This review concerns programmed cell death protein 5 from Rhabditomorpha, a nematode group; the chain below may be only one domain of the protein. The binder is a 76-residue minibinder.

Target sequence: MNAAQGNPNPQEAQEQARKQAENQENAKNSMLSQILDQQALHRLSNLAAAKPEKAQMVEAALINMARRGQLAGKMSDEGLKQLMERVSQQTQKTTTVKFDRRRNNLDSDDEDDL

Starting binder sequence: MTFRELIAAMSEVMDRVLREGPDVDLDEAERVFDSLKDELLDVVAREGDPELARQARTFLNRQRKIFAELRAKQAQ

The predicted pose of the binder on its target:
């Protein structure tokens, strides 16, 4: 009969936490690869590298849609582009894009006053 | 090359791979990708920024899954 000594040593606890976080990340990546076709997954990878905050919102939206059964099959690249656009409109930061869009009204019809 | 420039170059390699489809030379494409990956990891080590390291790991993991799936398709 022996009293249990302190089980968690700091190295072991730290390694367990890292392994748990890695497992969660791998599961997320596996789910996204099942949800998205290859071109869509590649597009999401590019977004994650350029704008990680927006990518996290898109990924959360995708996972939520899959949990609710709203995805009958793999989402196409076009479907992902539309989702990304919607998220971008919802995540406007403190910018004056509206005012810049007015000043930047150079997309004239078929003729510029050059 | 900067971190963003290396990511862009690696993304361009994958863009060509996906465009060429099942007949692409995956061995050549992965050699080019691995060369850029080595430079990317060099930049990450020099910067010492754990956020860049995390972003690189996520990006590389997803690219590896795409390569693995493409290789599985070429095997049959």
């Amino acid at each position: 009969m022996n009293a249990a000594q302190g089980n968690p040593n700091p190295q072991e606890a730290q390694e367990q936490a890292r392994k748990q976080a890695e497992n969660q990340e791998n599961a997320k990546n596996s789910m996204l690869s099942q949800i998205l076709d290859q071109q869509a997954l590649h597009r999401l990878s590019n977004l994650a590298a350029a704008k990680p905050e927006k990518a996290q919102m898109v990924e959360a939206a995708l996972i939520n849609m899959a949990r609710r059964g709203q995805l009958a099959g793999k989402m196409s690249d076009e479907g992902l582009k539309q989702l990304m656009e919607r998220v971008s409109q919802q995540t406007q930061k403190t910018t004056t894009v509206k005012f810049d869009r007015r000043r930047n009204n150079l997309d004239s019809d078929d003729e510029d006053d050059l | 090359m900067t971190f963003r420039e290396l990511i862009a170059a690696m993304s361009e390699v994958m863009d060509r791979v996906l465009r060429e489809g099942p007949d692409v030379d995956l061995d050549e494409a992965e050699r080019v990708f691995d060369s850029l990956k080595d430079e990317l990891l060099d930049v990450v080590a020099r910067e010492g920024d754990p956020e860049l390291a995390r972003q690189a790991r996520t990006f590389l993991n997803r690219q590896r899954k795409i390569f693995a799936e493409l290789r599985a398709k070429q095997a049959q």

The site is mostly helical, running from the target's E25 to E59, with K74 joining from a loop. It mixes small residues, polar side chains and a few greasy ones. The starting binder meets it with two helices. On helix 1, I7, S11, M14, D15 and L18 reach toward A49, N46, H42 and Q39. On helix 3, F59, R62, K65, I66, E69 and L70 cover a stretch from N29 to K74. All structures and binding changes here are computed by a model; none has been measured.

### Positions 11 and 18

The first candidate carries S to T at position 11 and L to I at position 18, both on helix 1. In the binder, S11 hydrogen-bonds to the target's H42 through its backbone and also bonds to N46, while L18 rests against Q39 and H42. Grafting both mutations onto the starting design is predicted to loosen its grip on the target severely, so that design remains the best so far. The model finds no trustworthy placement for either new side chain. Both replacements branch close to the backbone, which may fit poorly here, but the pair cannot be separated.

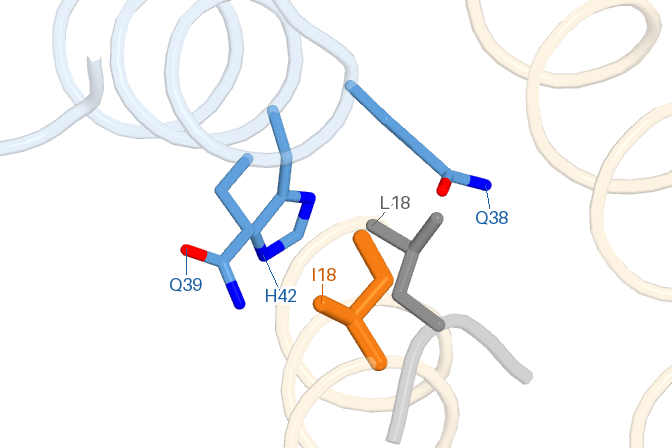
L to I at position 18, with the old side chain in gray, the new one in orange and the target's Q38, Q39 and H42 in blue. Here and below, any dashes link polar atoms that lie close in one sampled model; only those that persist from model to model count as bonds in the text.

### Positions 14 and 69

This candidate combines M to Y at position 14 with E to Q at position 69. M14 lies against the target's H42; E69 pairs its charge with K74 and both bonds to and packs against Q38. Modelled affinity for the target after the two mutations is much reduced, and the best design so far is kept. No reliable new contacts can be read. Tyrosine is bulkier than methionine, and glutamine gives up the charge that faces K74; either could contribute.

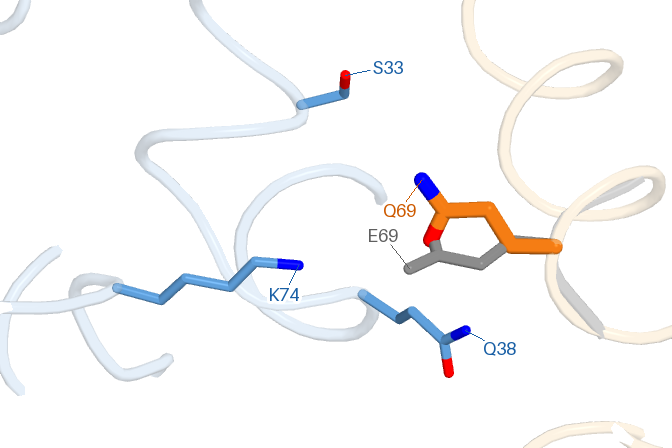
E to Q at position 69, laid onto the earlier design's pose, near the target's S33, Q38 and K74.

### Positions 59 and 70

Here F becomes I at position 59 and L becomes W at position 70, both on helix 3. F59 packs on the target's S45, and L70 on Q38. If this pair is tested, it should come out far behind the best design so far, which therefore stands. The predicted pose is too uncertain to show what the new side chains do. One mutation removes an aromatic ring and the other adds a large one, so a mismatch in shape is plausible at either position.

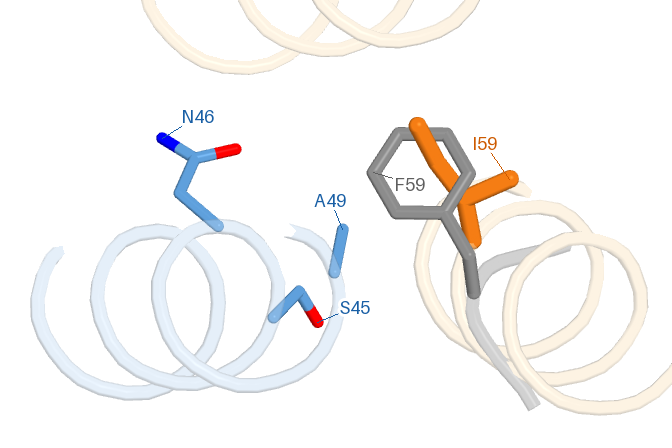
F to I at position 59, laid onto the earlier design's pose, near the target's S45, N46 and A49.

### Position 15

This candidate has one mutation, D to S at position 15 on helix 1, where the aspartate hydrogen-bonds to the target's H42. If it goes ahead, the best design so far is expected to be matched as a binder of the target, not beaten, so the aspartate stays. S15 keeps the bond to H42. Elsewhere, the binder's R4 gains a bond to the backbone of A49 and R62 stops packing on S45. Serine is also small and polar, which probably explains why the loss of charge costs little.

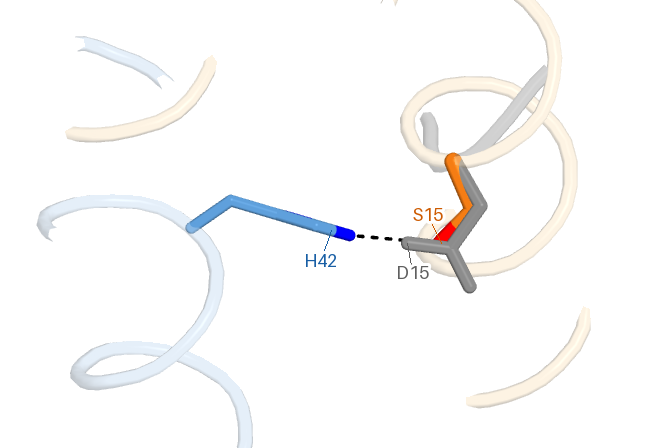
D to S at position 15, beside the target's H42.

### Positions 14 and 66

Two greasy residues are trimmed together: M to V at position 14 and I to V at position 66. M14 covers the target's H42 from helix 1, while I66 covers L41 and H42 from helix 3. Predicted binding affinity following the double mutation turns out much lower, and neither change is carried forward. The model offers no dependable view of the new contacts. Valine is smaller than both residues it replaces, so lost coverage around H42 is a reasonable guess, though the shares are unknown.

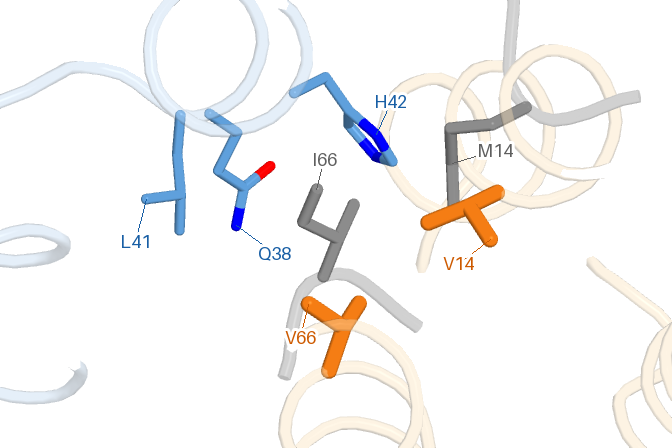
I to V at position 66 and M to V at position 14, near the target's Q38, L41 and H42.

### Positions 64 and 70

The next candidate pairs R to G at position 64 with L to N at position 70. R64 has no lasting contact with the target; L70 packs on Q38. Provided both mutations are present, the binder's hold on the target is predicted to tighten, and G64 and N70 become part of the best design so far. N70 now hydrogen-bonds to Q38, G64 still touches nothing steadily, and the binder's R57 forms a salt bridge with E25. A polar side chain plausibly suits the polar Q38, but the gain belongs to the pair.

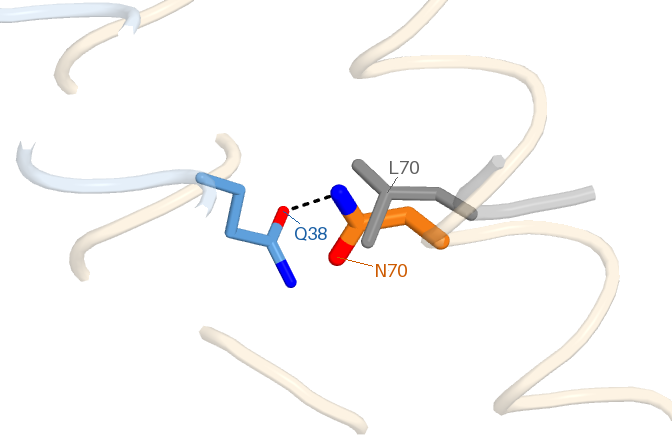
L to N at position 70, beside the target's Q38.

### Position 69

E to Q at position 69 is now tried alone. In the current design, E69 forms a salt bridge with the target's K74. Grafting the glutamine onto the best design so far improves its grip on the target, by prediction, and Q69 is carried forward. The salt bridge disappears, but Q69 bonds to and packs on Q38. Swapping an exposed charge pair for a neutral polar contact may be the better bargain here. The same mutation sat in a failed pair earlier, so its partner there, or the different background, may have been at fault.

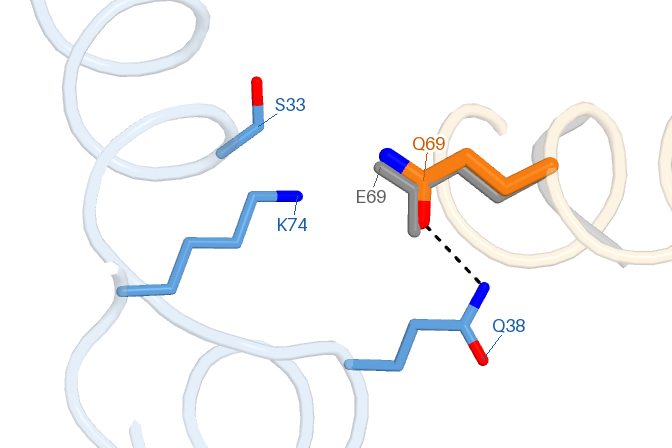
E to Q at position 69, near the target's S33, Q38 and K74.

### Position 55

This candidate changes Q to F at position 55 on helix 3, where the glutamine only grazes the target's A48, A49 and P52. Affinity for the target after the mutation is predicted to be reduced, and Q55 stays. F55 does pack on A48 and A49, while the binder's Q63 trades its bond to H42 for one to S45. The added greasy contact evidently does not pay for itself in the model; the large ring may disturb its surroundings.

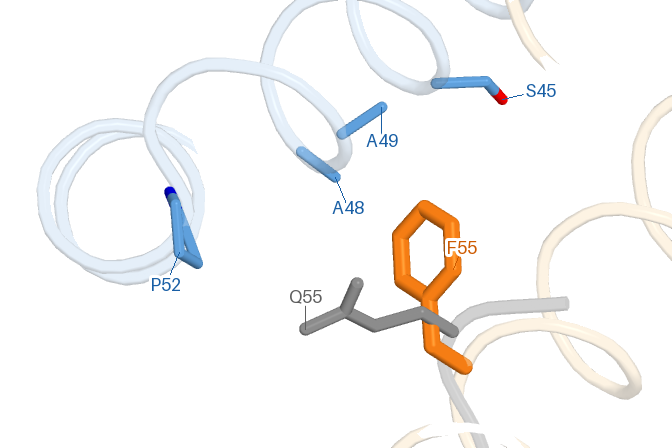
Q to F at position 55, near the target's S45, A48, A49 and P52.

### Position 11

S to H at position 11 is tested by itself. S11 still holds the target's H42 through its backbone and bonds to N46. If this mutation is tested, it should come out far behind the best design so far, which is unchanged. H11 packs on H42, S45 and N46 and bonds to the last two, but the backbone bond to H42 goes, as do F59's packing on S45 and I66's on Q38. Histidine is much larger than serine, so it probably crowds its neighbors out of position.

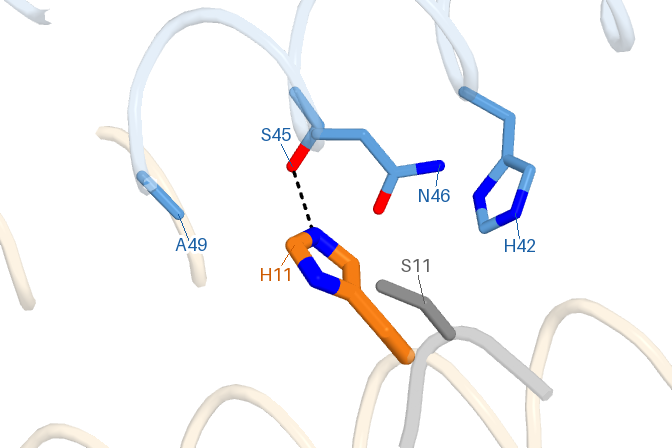
S to H at position 11, near the target's H42, S45, N46 and A49.

### Positions 18 and 63

This candidate joins L to K at position 18 with Q to E at position 63. L18 packs on the target's Q38, Q39 and H42, and Q63 hydrogen-bonds to H42. If the pair goes ahead, the best design so far is expected to be by far the better binder of the target, and it is retained. The new side chains cannot be placed with confidence. Putting a charged lysine where leucine was packed is a likely problem, though the glutamate may share the blame.

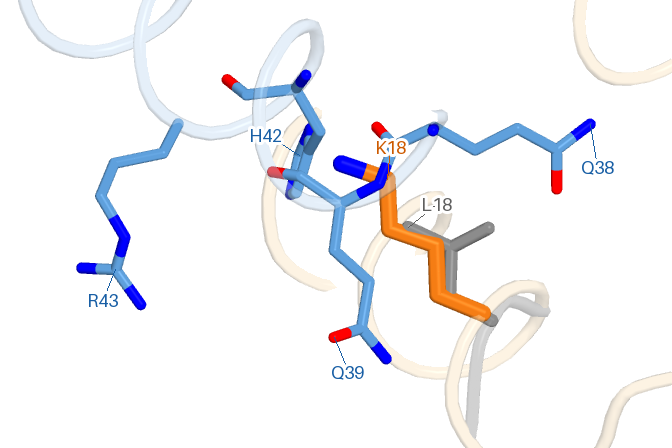
L to K at position 18, laid onto the earlier design's pose, near the target's Q38, Q39, H42 and R43.

### Position 58

The mutation is T to D at position 58 on helix 3, where the threonine makes only light contact with the target's E25 and N29. Binding affinity following this change turns out much lower in the model, so T58 remains. D58 sits close to E25, and both are negatively charged. Repulsion between them is the likely reason.

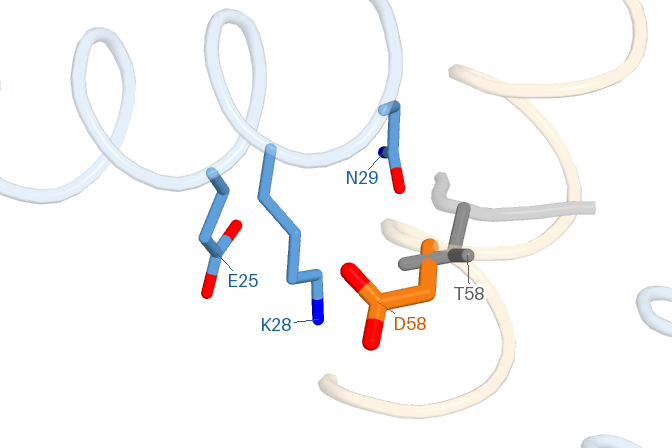
T to D at position 58, near the target's E25, K28 and N29.

### Position 61

Here N becomes I at position 61, where the asparagine packs on the target's N29. Provided the isoleucine is present, the binder's hold on the target should neither tighten nor loosen, so the best design so far keeps N61. I61 packs on N29 as well, although S11 loses its backbone bond to H42. Contact with N29 apparently does not depend on a polar side chain at this position.

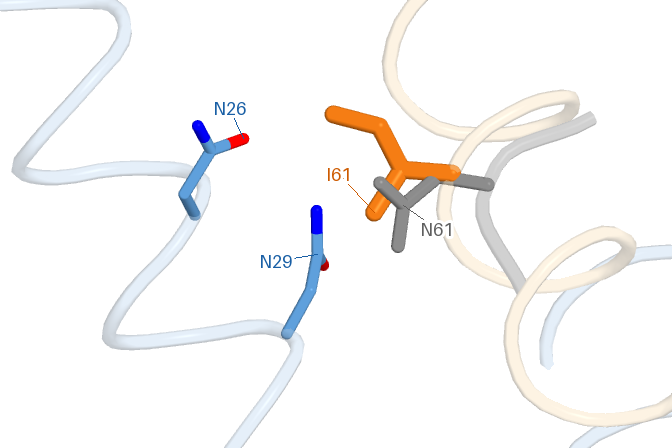
N to I at position 61, near the target's N26 and N29.

### Positions 7 and 70

This candidate has I to L at position 7 and N to H at position 70. I7 packs on the target's A49 from helix 1, and N70 bonds to Q38 from helix 3. Grafting the two onto the best design so far is predicted to loosen its grip on the target badly, and both are dropped. L7 still packs on A49, but H70 hardly meets Q38 and the bond is gone. That lost bond may matter, yet it seems a small change for so large a drop, and the contacts do not explain the rest.

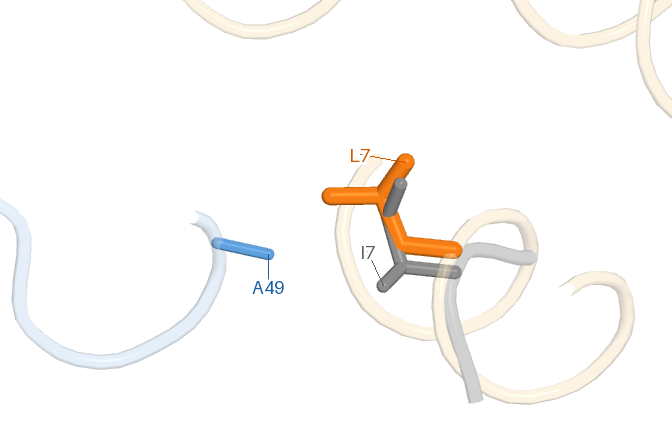
I to L at position 7, beside the target's A49.

### Position 15 again

The aspartate bonded to the target's H42 is replaced once more, this time D to H at position 15. Predicted affinity for the target after this mutation is much reduced, and D15 stays. H15 scarcely touches H42 and makes no bond to it. R62 no longer packs on N29, I66 leaves Q38, and Q63 shifts its bond from H42 to S45. Serine was tolerated here, so the bulk of histidine is a likelier culprit than the loss of negative charge.

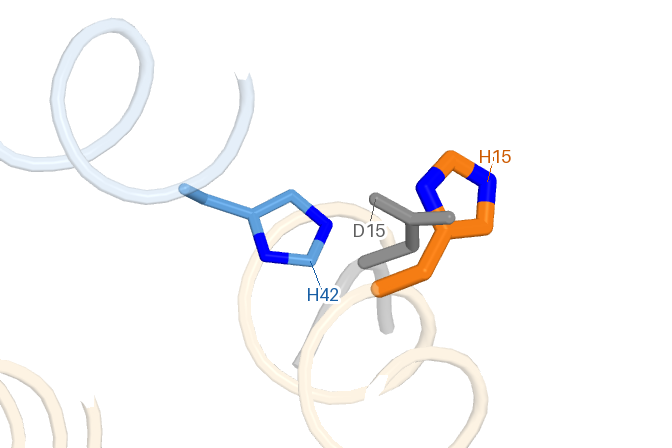
D to H at position 15, beside the target's H42.

### Positions 22 and 62

This candidate combines P to R at position 22, in a loop, with R to L at position 62 on helix 3. P22 has no steady contact with the target. R62 is busy: it forms a salt bridge with E59, bonds to N29 and packs on N29 and L41, but lies near the like-charged K28. If the pair is tested, it should come out far ahead of the best design so far, and R22 and L62 are adopted. L62 packs on N29, L44 and S45, while R22 still touches nothing steadily. Q55 now bonds to the backbone of A49, T58 packs on A48 and F59 reaches N46, though R57 loses its salt bridge with E25. A greasy residue may suit the ground near L44 better than a charged one, but the pair shares the credit.

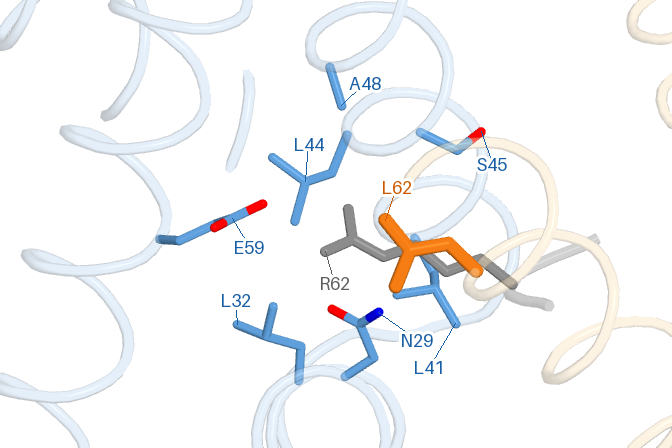
R to L at position 62, near the target's N29, L32, L41, L44, S45, A48 and E59.

### Positions 70 and 73

The mutations are N to Y at position 70 and K to N at position 73, near the end of helix 3. N70 bonds to the target's Q38, which K73 just brushes. If they go ahead, the best design so far is expected to be the better binder of the target, so neither is kept. Y70 packs on Q38 without the hydrogen bond, N73 makes the same slight contact as before, and F59 no longer packs on N46. Losing the polar contact at Q38 may be part of the cost.

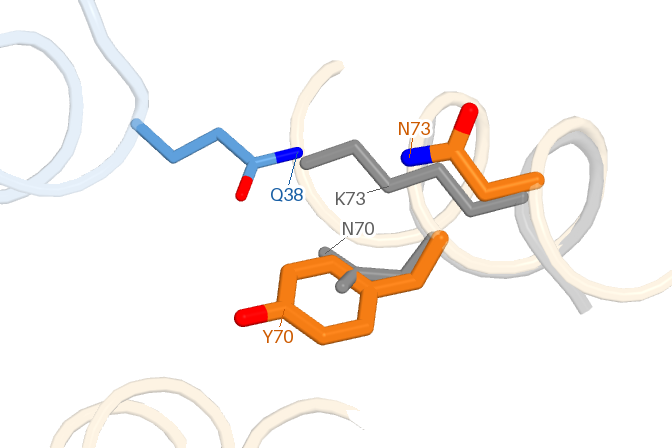
N to Y at position 70 and K to N at position 73, near the target's Q38.

### Positions 18 and 55

This candidate carries L to F at position 18 and Q to E at position 55. L18 packs on the target's Q38, Q39 and H42; Q55 bonds to the backbone of A49 and packs on P52. Binding affinity following the two mutations turns out much lower by prediction, and the design reverts to L18 and Q55. F18 covers the same three residues, but E55 keeps only P52, and F59 leaves N46. The lost bond to A49 is one plausible cause, and the larger ring at position 18 is another.

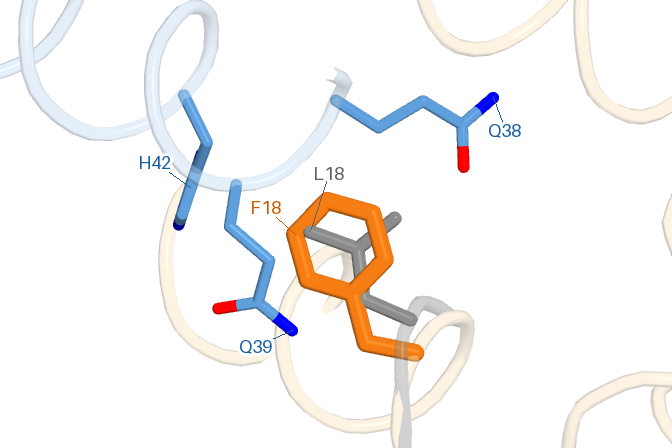
L to F at position 18, with the old binder laid onto the new pose, near the target's Q38, Q39 and H42.

### Position 62

L to Q at position 62 is tried alone, replacing a leucine that packs on the target's N29, L44 and S45. Provided the glutamine is present, the binder's hold on the target is expected to loosen greatly, and L62 stays. Q62 bonds to and packs on N29 and S45 but gives up L44. Q55 loses its contacts with A49 and P52, and T58 its packing on A48. New hydrogen bonds seem a poor substitute for a greasy side chain here.

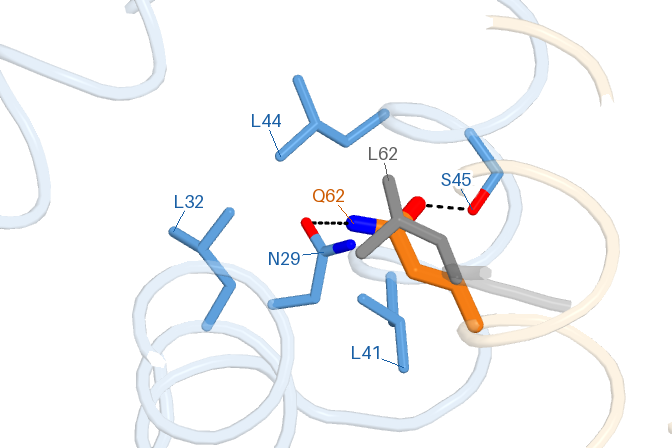
L to Q at position 62, near the target's N29, L32, L41, L44 and S45.

### Positions 59 and 62

F to Y at position 59 is paired with L to M at position 62. F59 packs on the target's S45, N46 and A49, and L62 on N29, L44 and S45. Grafting both onto the best design so far leaves its predicted grip on the target about unchanged, so F59 and L62 remain. Y59 keeps all of its contacts, and M62 keeps its own and adds L41. An aromatic ring and a greasy side chain are both preserved, which probably explains the tie, though small opposing effects could be hidden.

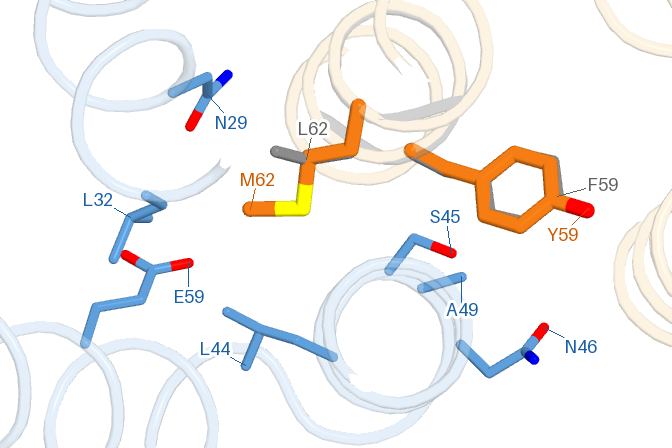
L to M at position 62 and F to Y at position 59, near the target's N29, L32, L44, S45, N46, A49 and E59.

### The best design overall

The overall best is the design that took on R22 and L62, on top of G64, Q69 and N70. It is predicted to bind far better than the starting binder.

Final binder sequence: MTFRELIAAMSEVMDRVLREGRDVDLDEAERVFDSLKDELLDVVAREGDPELARQARTFLNLQGKIFAQNRAKQAQ

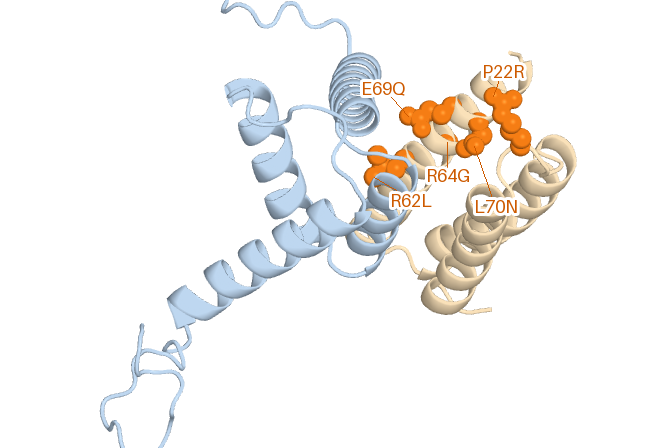
The whole final complex, with the target in pale blue, the binder in pale orange and the side chains that differ from the start as orange spheres.

### What this target wants from a binder

The predictions favor a greasy side chain at position 62, over the target's N29, L44 and S45. Leucine serves well, methionine matches it when paired with Y59, and glutamine alone is costly. Next to it, position 59 appears to want an aromatic ring against S45, N46 and A49, though it was never varied alone.

On helix 1, the predictions favor leucine at position 18, against Q38, Q39 and H42. Isoleucine, lysine and phenylalanine all came with large losses, but always alongside another mutation. Positions 11 and 15 favor small polar residues near H42: histidine fails at both, while serine can stand in for D15. I7, M14 and I66 supply greasy contacts worth keeping, but their replacements were tested only in pairs.

Toward Q38, neutral polar side chains look best. Glutamine at position 69 is favored over glutamate in the later background, and asparagine at position 70 belongs to an improving pair. Q55 is also worth keeping for its bond to the backbone of A49; phenylalanine there is predicted to weaken binding.

What to avoid follows from the same results: a negative charge at position 58, facing E25; bulk at positions 11 and 15; and a polar side chain at position 62, even one that gains hydrogen bonds. Position 61 is more forgiving, since isoleucine does as well as asparagine.